A tryptophan on a β-strand was the landmark of this site on the bacterial ribonuclease P protein component. Around it lay a helix carrying a phenylalanine and glutamates, and a loop running through glycine, serine and lysine.

Target sequence: MLPKANRLQKEKEFERIFNAGRWGGGAFISLKYAKNEDGGRAKIGFMVGSKVAKSAVKRNAVKRKMREVVRLLNKKGKILGGLDIIFIAKPEILGKTYHEIEEDIKFALHKAKILK

Starting nanobody (VHH): QVQLQESGGGLVQAGGSLRLSCAASGSGSGGFFAGWYRQAPGKQREFVAISIFDLRVEAGSVKGRFTISRDNAKNTVYLQMNSLEPEDTAVYYCNVWNLFGTYWGQGTQVTVSA

Here is the predicted structure of the unmutated complex.
């Protein structure tokens, strides 16, 4: 799991990112990202809708894969600080392997110039 | 390039309803994500609602009153605005994005009179 200091939790935090942020993404992952106000640690959130899977178990499995990819990138210092990021799954993510998800997340972050 | 045509704005009394439409056309107009933002005079643009596939997110200030929806066959996104209040008076902008870029409409004025 991501460290608590790196988690988006409050509704107003999500609203700020939707207000101020930019869109990015890859083949089956989308992202919305914004500079945080204090230049501190990245706060990261994940959203998986019912179009990806009707089953909550399946949606949570997708979310766990995405979270683990991002956790490892963050642990390795690969994510640019001073940003808050929302990762959003597209329906095409269902059935993708961990490696495929990792590659698409890396592509999306690189294109957005967030990946070091 | 995506072109956006907004419609449905206007003058309405408090408590009334409006439905805004945003029709997307042109190269890349399929498979986009969409949202609505608004800007009142003298204020910063603020988030109203987004639609990412079946994921719907509305700002707290409009939750329960505004509903975003989409007609994929027409490449059109809608904002149903109910129980309108004078504080909802603003220019409403459609925002669309895909892998290749972000696009904004010209805006449609919504004015809610007391």
């Amino acid at each position: 799991m991501l460290p608590k200091a790196n988690r988006l939790q409050k509704e107003k935090e999500f609203e700020r990112i939707f207000n101020a942020g930019r869109w990015g993404g890859g083949a089956f992952i989308s992202l919305k990202y914004a500079k945080n106000e204090d230049g501190g640690r990245a706060k990261i959130g994940f959203m998986v809708g019912s179009k990806v899977a009707k089953s909550a178990v399946k949606r949570n499995a997708v979310k766990r894969k995405m979270r683990e990819v991002v956790r490892l990138l963050n642990k390795k210092g690969k994510i640019l600080g001073g940003l808050d990021i929302i990762f959003i799954a597209k329906p095409e993510i269902l059935g993708k392997t961990y490696h495929e998800i990792e590659e698409d997340i890396k592509f999306a972050l690189h294109k957005a110039k967030i990946l070091k | 390039q995506v072109q956006l045509q907004e419609s449905g704005g206007g003058l309405v009394q408090a408590g009334g309803s409006l439905r805004l439409s945003c029709a997307a056309s042109g190269s890349g107009s399929g498979g986009f994500f969409a949202g609505w933002y608004r800007q009142a005079p003298g204020k910063q643009r603020e988030f109203v609602a987004i639609s990412i596939f079946d994921l719907r997110v509305e700002a707290g200030s409009v939750k329960g009153r505004f509903t975003i929806s989409r007609d994929n066959a027409k490449n059109t996104v809608y904002l149903q605005m109910n129980s309108l209040e004078p504080e909802d008076t603003a220019v409403y902008y459609c925002n669309v994005w895909n892998l290749f870029g972000t696009y904004w409409g010209q805006g449609t004025q919504v004015t809610v009179s007391a």

All structures and effects on binding here were computed from a model's assessment of the interface, not measured. Numbering runs sequentially along each chain and follows no antibody scheme.

At the start, the binder's Phe47, Ile50 and Val57 gathered around target Phe18, while its Ile50, Ile52 and Trp97 met target Trp23. A script chose the swaps, and each mutant was compared with the best design so far, called the reference.

## Mutant 1: W97R

W97R likely left the binder looser than the reference. Trp97, in CDR3, had rested against target Trp23 and Gly24, and with arginine there the model could not place the binder reliably. A flexible, charged side chain was probably a poor substitute for a flat ring against this strand.

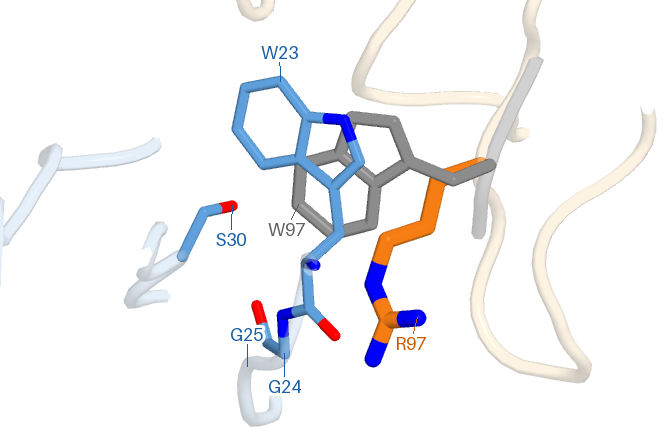
W97R laid onto the reference pose near target Trp23, Gly24 and Ser30, with the old side chain gray, the new one orange and target residues blue. Dashes in these pictures mark polar contacts in a single prediction; the text goes by what most predictions agree on, which may be fewer bonds.

## Mutant 2: D54R

The D54R swap seemed to hurt predicted binding. Asp54, in CDR2, had sat against the target's Gly49–Lys51 loop, hydrogen bonding to the Ser50 side chain and the backbone of Ser50 and Lys51. The mutant had no dependable pose. A short carboxylate suits a loop offering hydrogen bond donors, whereas arginine is long, a donor itself, and may have been repelled by target Lys51.

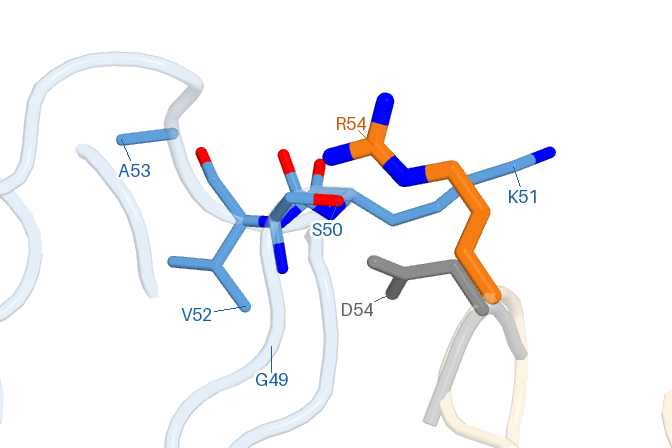
D54R laid onto the reference pose beside target Gly49, Ser50 and Lys51.

## Mutant 3: D54T

According to the structural model, D54T decreased binding. Threonine is small and polar, yet it too left the docking uncertain. This suggested that arginine's bulk was not the whole problem, and that the loop favored aspartate's charge or hydrogen bonding geometry. The starting design remained the reference.

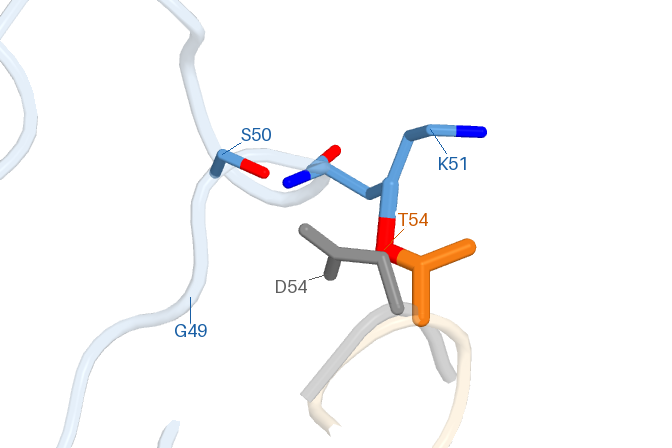
D54T beside target Gly49, Ser50 and Lys51.

## Mutant 4: W97Y

With W97Y, the binder was predicted to be tighter than the reference. Tyr97 still leaned on target Trp23 and added a hydrogen bond to the backbone of Gly24, so it plausibly combined the benefits of a ring and a well-placed polar group. Elsewhere, binder Ile52 traded target Trp23 for Phe18, and binder Asp54 stopped packing against target Lys51. The swap was carried forward.

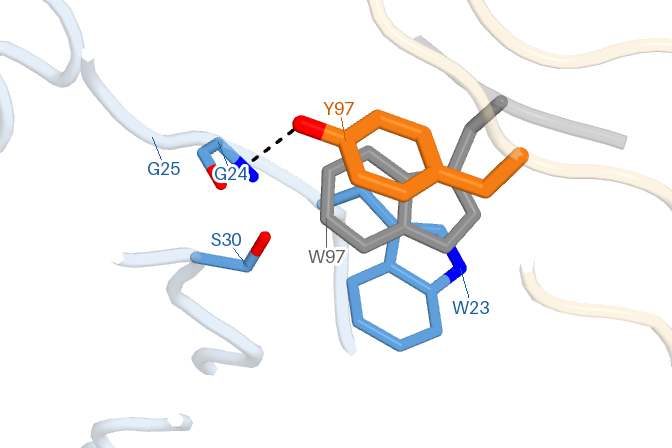
W97Y with target Trp23, Gly24, Gly25 and Ser30.

## Mutant 5: L55M

The L55M change appeared to help modelled binding and was kept. Leu55, in CDR2, had touched target Met47 and Gly49. Methionine held on to both and also reached Val48, while binder Asp54 regained its packing against target Lys51. The longer, unbranched chain probably followed this stretch of the target more closely than a forked leucine could.

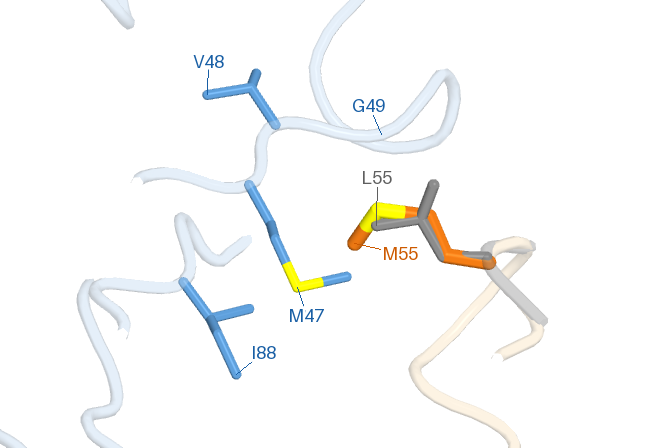
L55M with target Met47, Val48, Gly49 and Ile88.

## Mutant 6: G30S, F33Y and T102E

In the model, G30S, F33Y and T102E together increased binding, giving a new reference. In CDR1, Phe33 had by now settled against target Trp23 and Ser30, and tyrosine preserved that fit while adding a hydrogen bond to the serine. In CDR3, Thr102 had only grazed target Trp23, whereas the longer glutamate lay against it. Binder position 30 made no lasting contact before or after. Either new interaction could have contributed, but this mutant could not separate them.

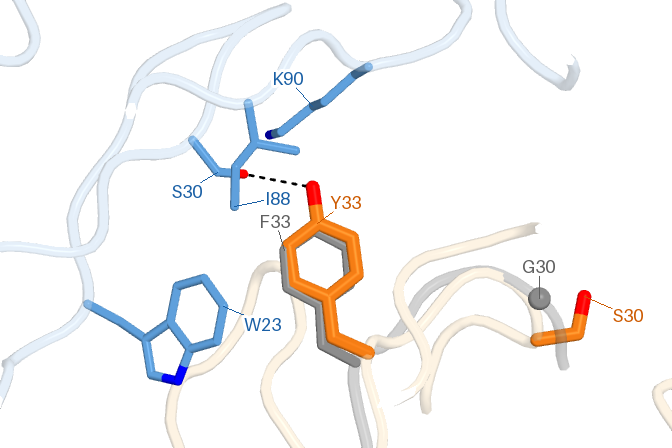
F33Y and G30S with target Trp23, Ser30, Ile88 and Lys90.

## Mutant 7: Y97R

Y97R was predicted to make the binder far looser than the reference. Arginine still touched target Trp23, but the hydrogen bond to the Gly24 backbone disappeared, and binder Glu102 lost its own contact with Trp23. Merely reaching the tryptophan was apparently not enough, and the tyrosine ring may also have helped organize CDR3 around it.

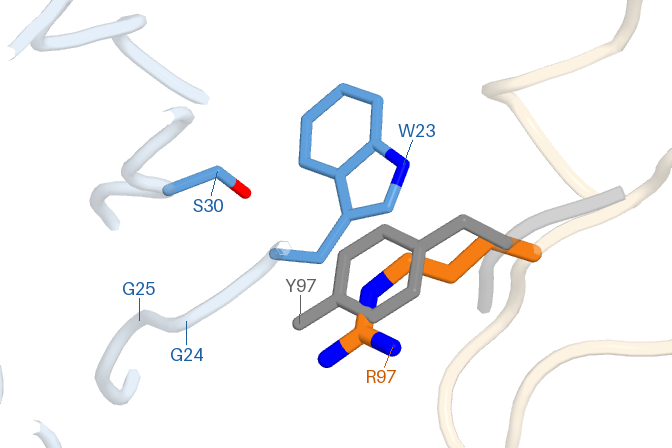
Y97R with target Trp23, Gly24, Gly25 and Ser30.

## Mutant 8: F100N

The F100N swap seemed to do essentially nothing to computed binding. Neither phenylalanine nor asparagine at this CDR3 position engaged the target consistently, which probably explained why so large a change in chemistry was tolerated. The reference kept Phe100.

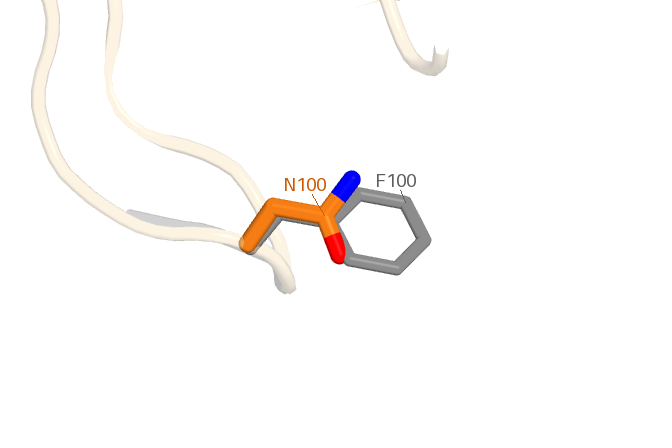
F100N, with no target residue near enough to be drawn.

## Mutant 9: E102A

According to the model, E102A weakened binding. Binder Glu102 had packed against target Trp23, and alanine no longer held that contact. Glutamate's methylene groups can lie along an aromatic ring, so reach may have mattered here, consistent with the marginal contact of the earlier threonine. Length and charge changed together, however, so their roles stayed unresolved.

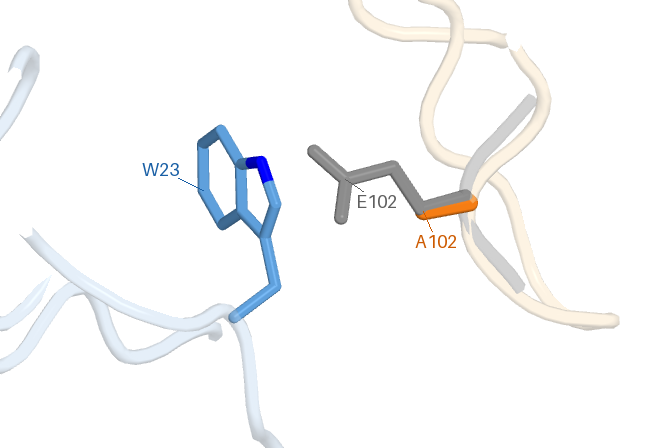
E102A beside target Trp23.

## Mutant 10: Y33F, D54W and Y97L

Y33F, D54W and Y97L together gave a binder expected to be far looser than the reference, and no convincing pose emerged. The swaps stripped polar groups from side chains that had hydrogen bonded to target Ser30, the Ser50–Lys51 loop and Gly24, respectively. Extra hydrophobic surface apparently did not compensate, though the loss could not be divided among the swaps.

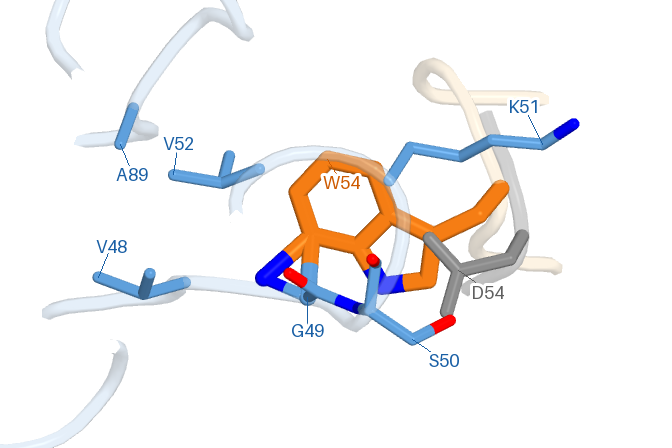
D54W with target Val48, Gly49, Ser50 and Lys51.

## Mutant 11: I52F and V57Y

The I52F and V57Y pair, both in CDR2, seemed to hurt predicted binding. Phe52 met target Phe18, Met47 and Ile88, just as isoleucine had. Tyr57 kept valine's contact with target Phe18, extended to Glu11 and Glu15, and hydrogen bonded to the Glu11 backbone. Binder Tyr33 also gained target Ile88, while binder Met55 lost target Val48.

These mostly richer contacts did not explain the result. Crowding by the larger rings was one possibility, and neither swap was kept.

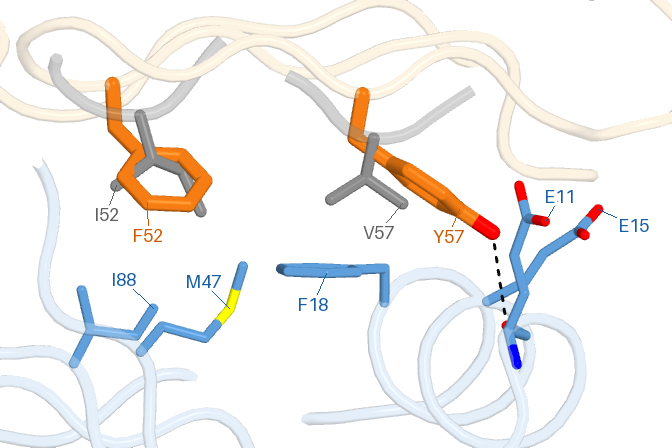
I52F and V57Y with target Glu11, Glu15, Phe18, Met47 and Ile88.

## Mutant 12: V57I and Y97D

The model indicated that V57I with Y97D sharply decreased binding. Binder Val57 had touched target Phe18, and binder Tyr97 had engaged target Trp23 and Gly24, but the mutant could not be docked with confidence. Replacing a ring with a short, charged aspartate was the likelier cause, given the arginine results at that position, although V57I was never tested alone.

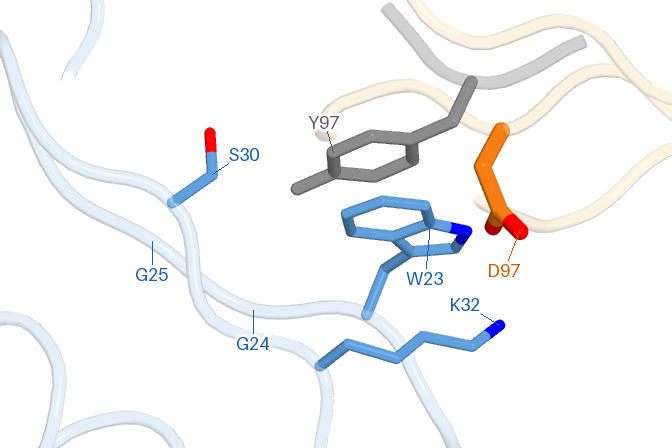
Y97D with target Trp23, Gly24, Ser30 and Lys32.

## Mutant 13: Y33F, I52T and F53L

With Y33F, I52T and F53L, the prediction was a far looser binder, whose pose was uncertain. Y33F removed the hydroxyl that had faced target Ser30. I52T put a smaller, polar residue where isoleucine had met target Phe18, Met47 and Ile88. F53L took away the CDR2 ring that had rested on target Lys51, Lys90 and Pro91, where lysine stems and proline offer nonpolar surface. Any of these could have contributed.

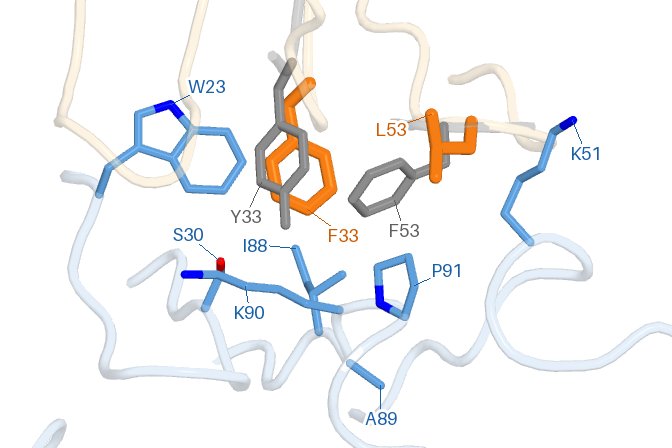
Y33F and F53L with target Trp23, Ser30, Lys51, Lys90 and Pro91.

## Mutant 14: I52V

The I52V change appeared to hurt modelled binding badly. Valine is only one carbon smaller, but it retained just target Ile88 and lost Phe18 and Met47. Binder Ile52 probably bridged a hydrophobic patch between the target's helix and strands that valine was too short to span. Isoleucine stayed.

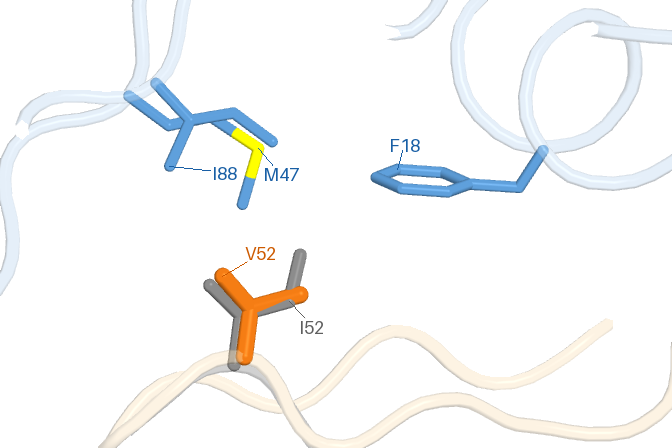
I52V with target Phe18, Met47 and Ile88.

## Mutant 15: G31N and E58Y

According to the structural model, G31N and E58Y increased binding, and both entered the reference. Neither position 31 in CDR1 nor position 58 in CDR2 made a persistent target contact before or after, so the contacts offered no explanation. An indirect effect on loop shape or charge was possible.

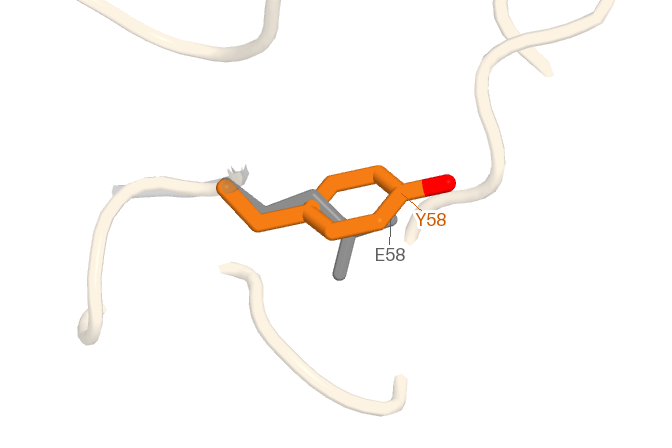
E58Y, with no target residue close enough to be shown.

## Mutant 16: D54G and V57L

D54G plus V57L was computed to be far looser than the reference. Binder Gly54 made a backbone hydrogen bond to target Ser50, and the backbone of binder Phe53 newly bonded to that of target Ser50 and Lys51. Binder Leu57 kept target Phe18 and added Glu11, while binder Ala59 lost target Glu15. The new backbone bonds may have been a poor replacement for the aspartate's network, but the leucine could have shared the blame.

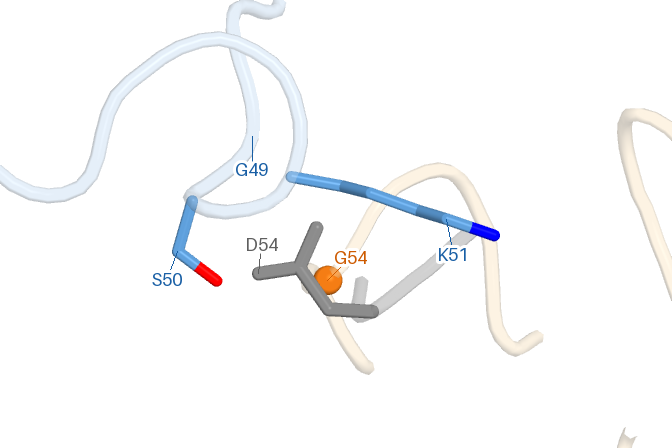
D54G beside target Gly49, Ser50 and Lys51.

## The resulting design and the target's preferences

The best design was mutant 15, which carried G30S, G31N, F33Y, L55M, E58Y, W97Y and T102E and was predicted to bind far better than the start.

Final sequence: QVQLQESGGGLVQAGGSLRLSCAASGSGSSNFYAGWYRQAPGKQREFVAISIFDMRVYAGSVKGRFTISRDNAKNTVYLQMNSLEPEDTAVYYCNVYNLFGEYWGQGTQVTVSA

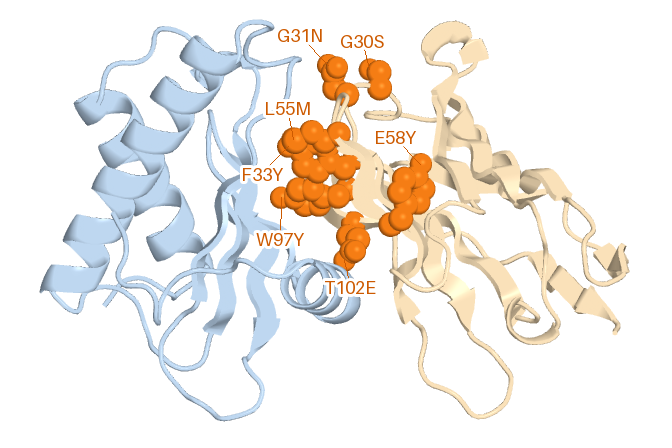
The final complex, with the target pale blue, the binder pale orange and side chains that differ from the start as orange spheres.

Around target Trp23, the predictions favored tyrosine at binder position 97, although its hydrogen bond to target Gly24 was not evident in the final model. They also preferred glutamate to alanine at 102. Binder Tyr33 hydrogen bonded to target Ser30, but its benefit was never isolated.

In CDR2, they favored aspartate at 54 for the target's Ser50–Lys51 loop, isoleucine at 52 for the patch around target Phe18 and Ile88, and methionine at 55 along target Met47–Gly49. Binder Phe53 and Val57 were changed only in combinations, all of which lost ground.

The rest of the interface went untested. Binder Tyr37, Phe47 and Ile50 engaged target Phe18, binder Ala59 and Gly60 met target Glu15, and binder Lys63 formed a salt bridge with target Glu11.

The predictions argued against charged residues at 97, replacing Asp54 or shortening Ile52, and against enlarging 52 and 57 together. Overall, they favored closely sized hydrophobic side chains at the center of the site, flanked by polar groups able to reach the target's serines and backbone.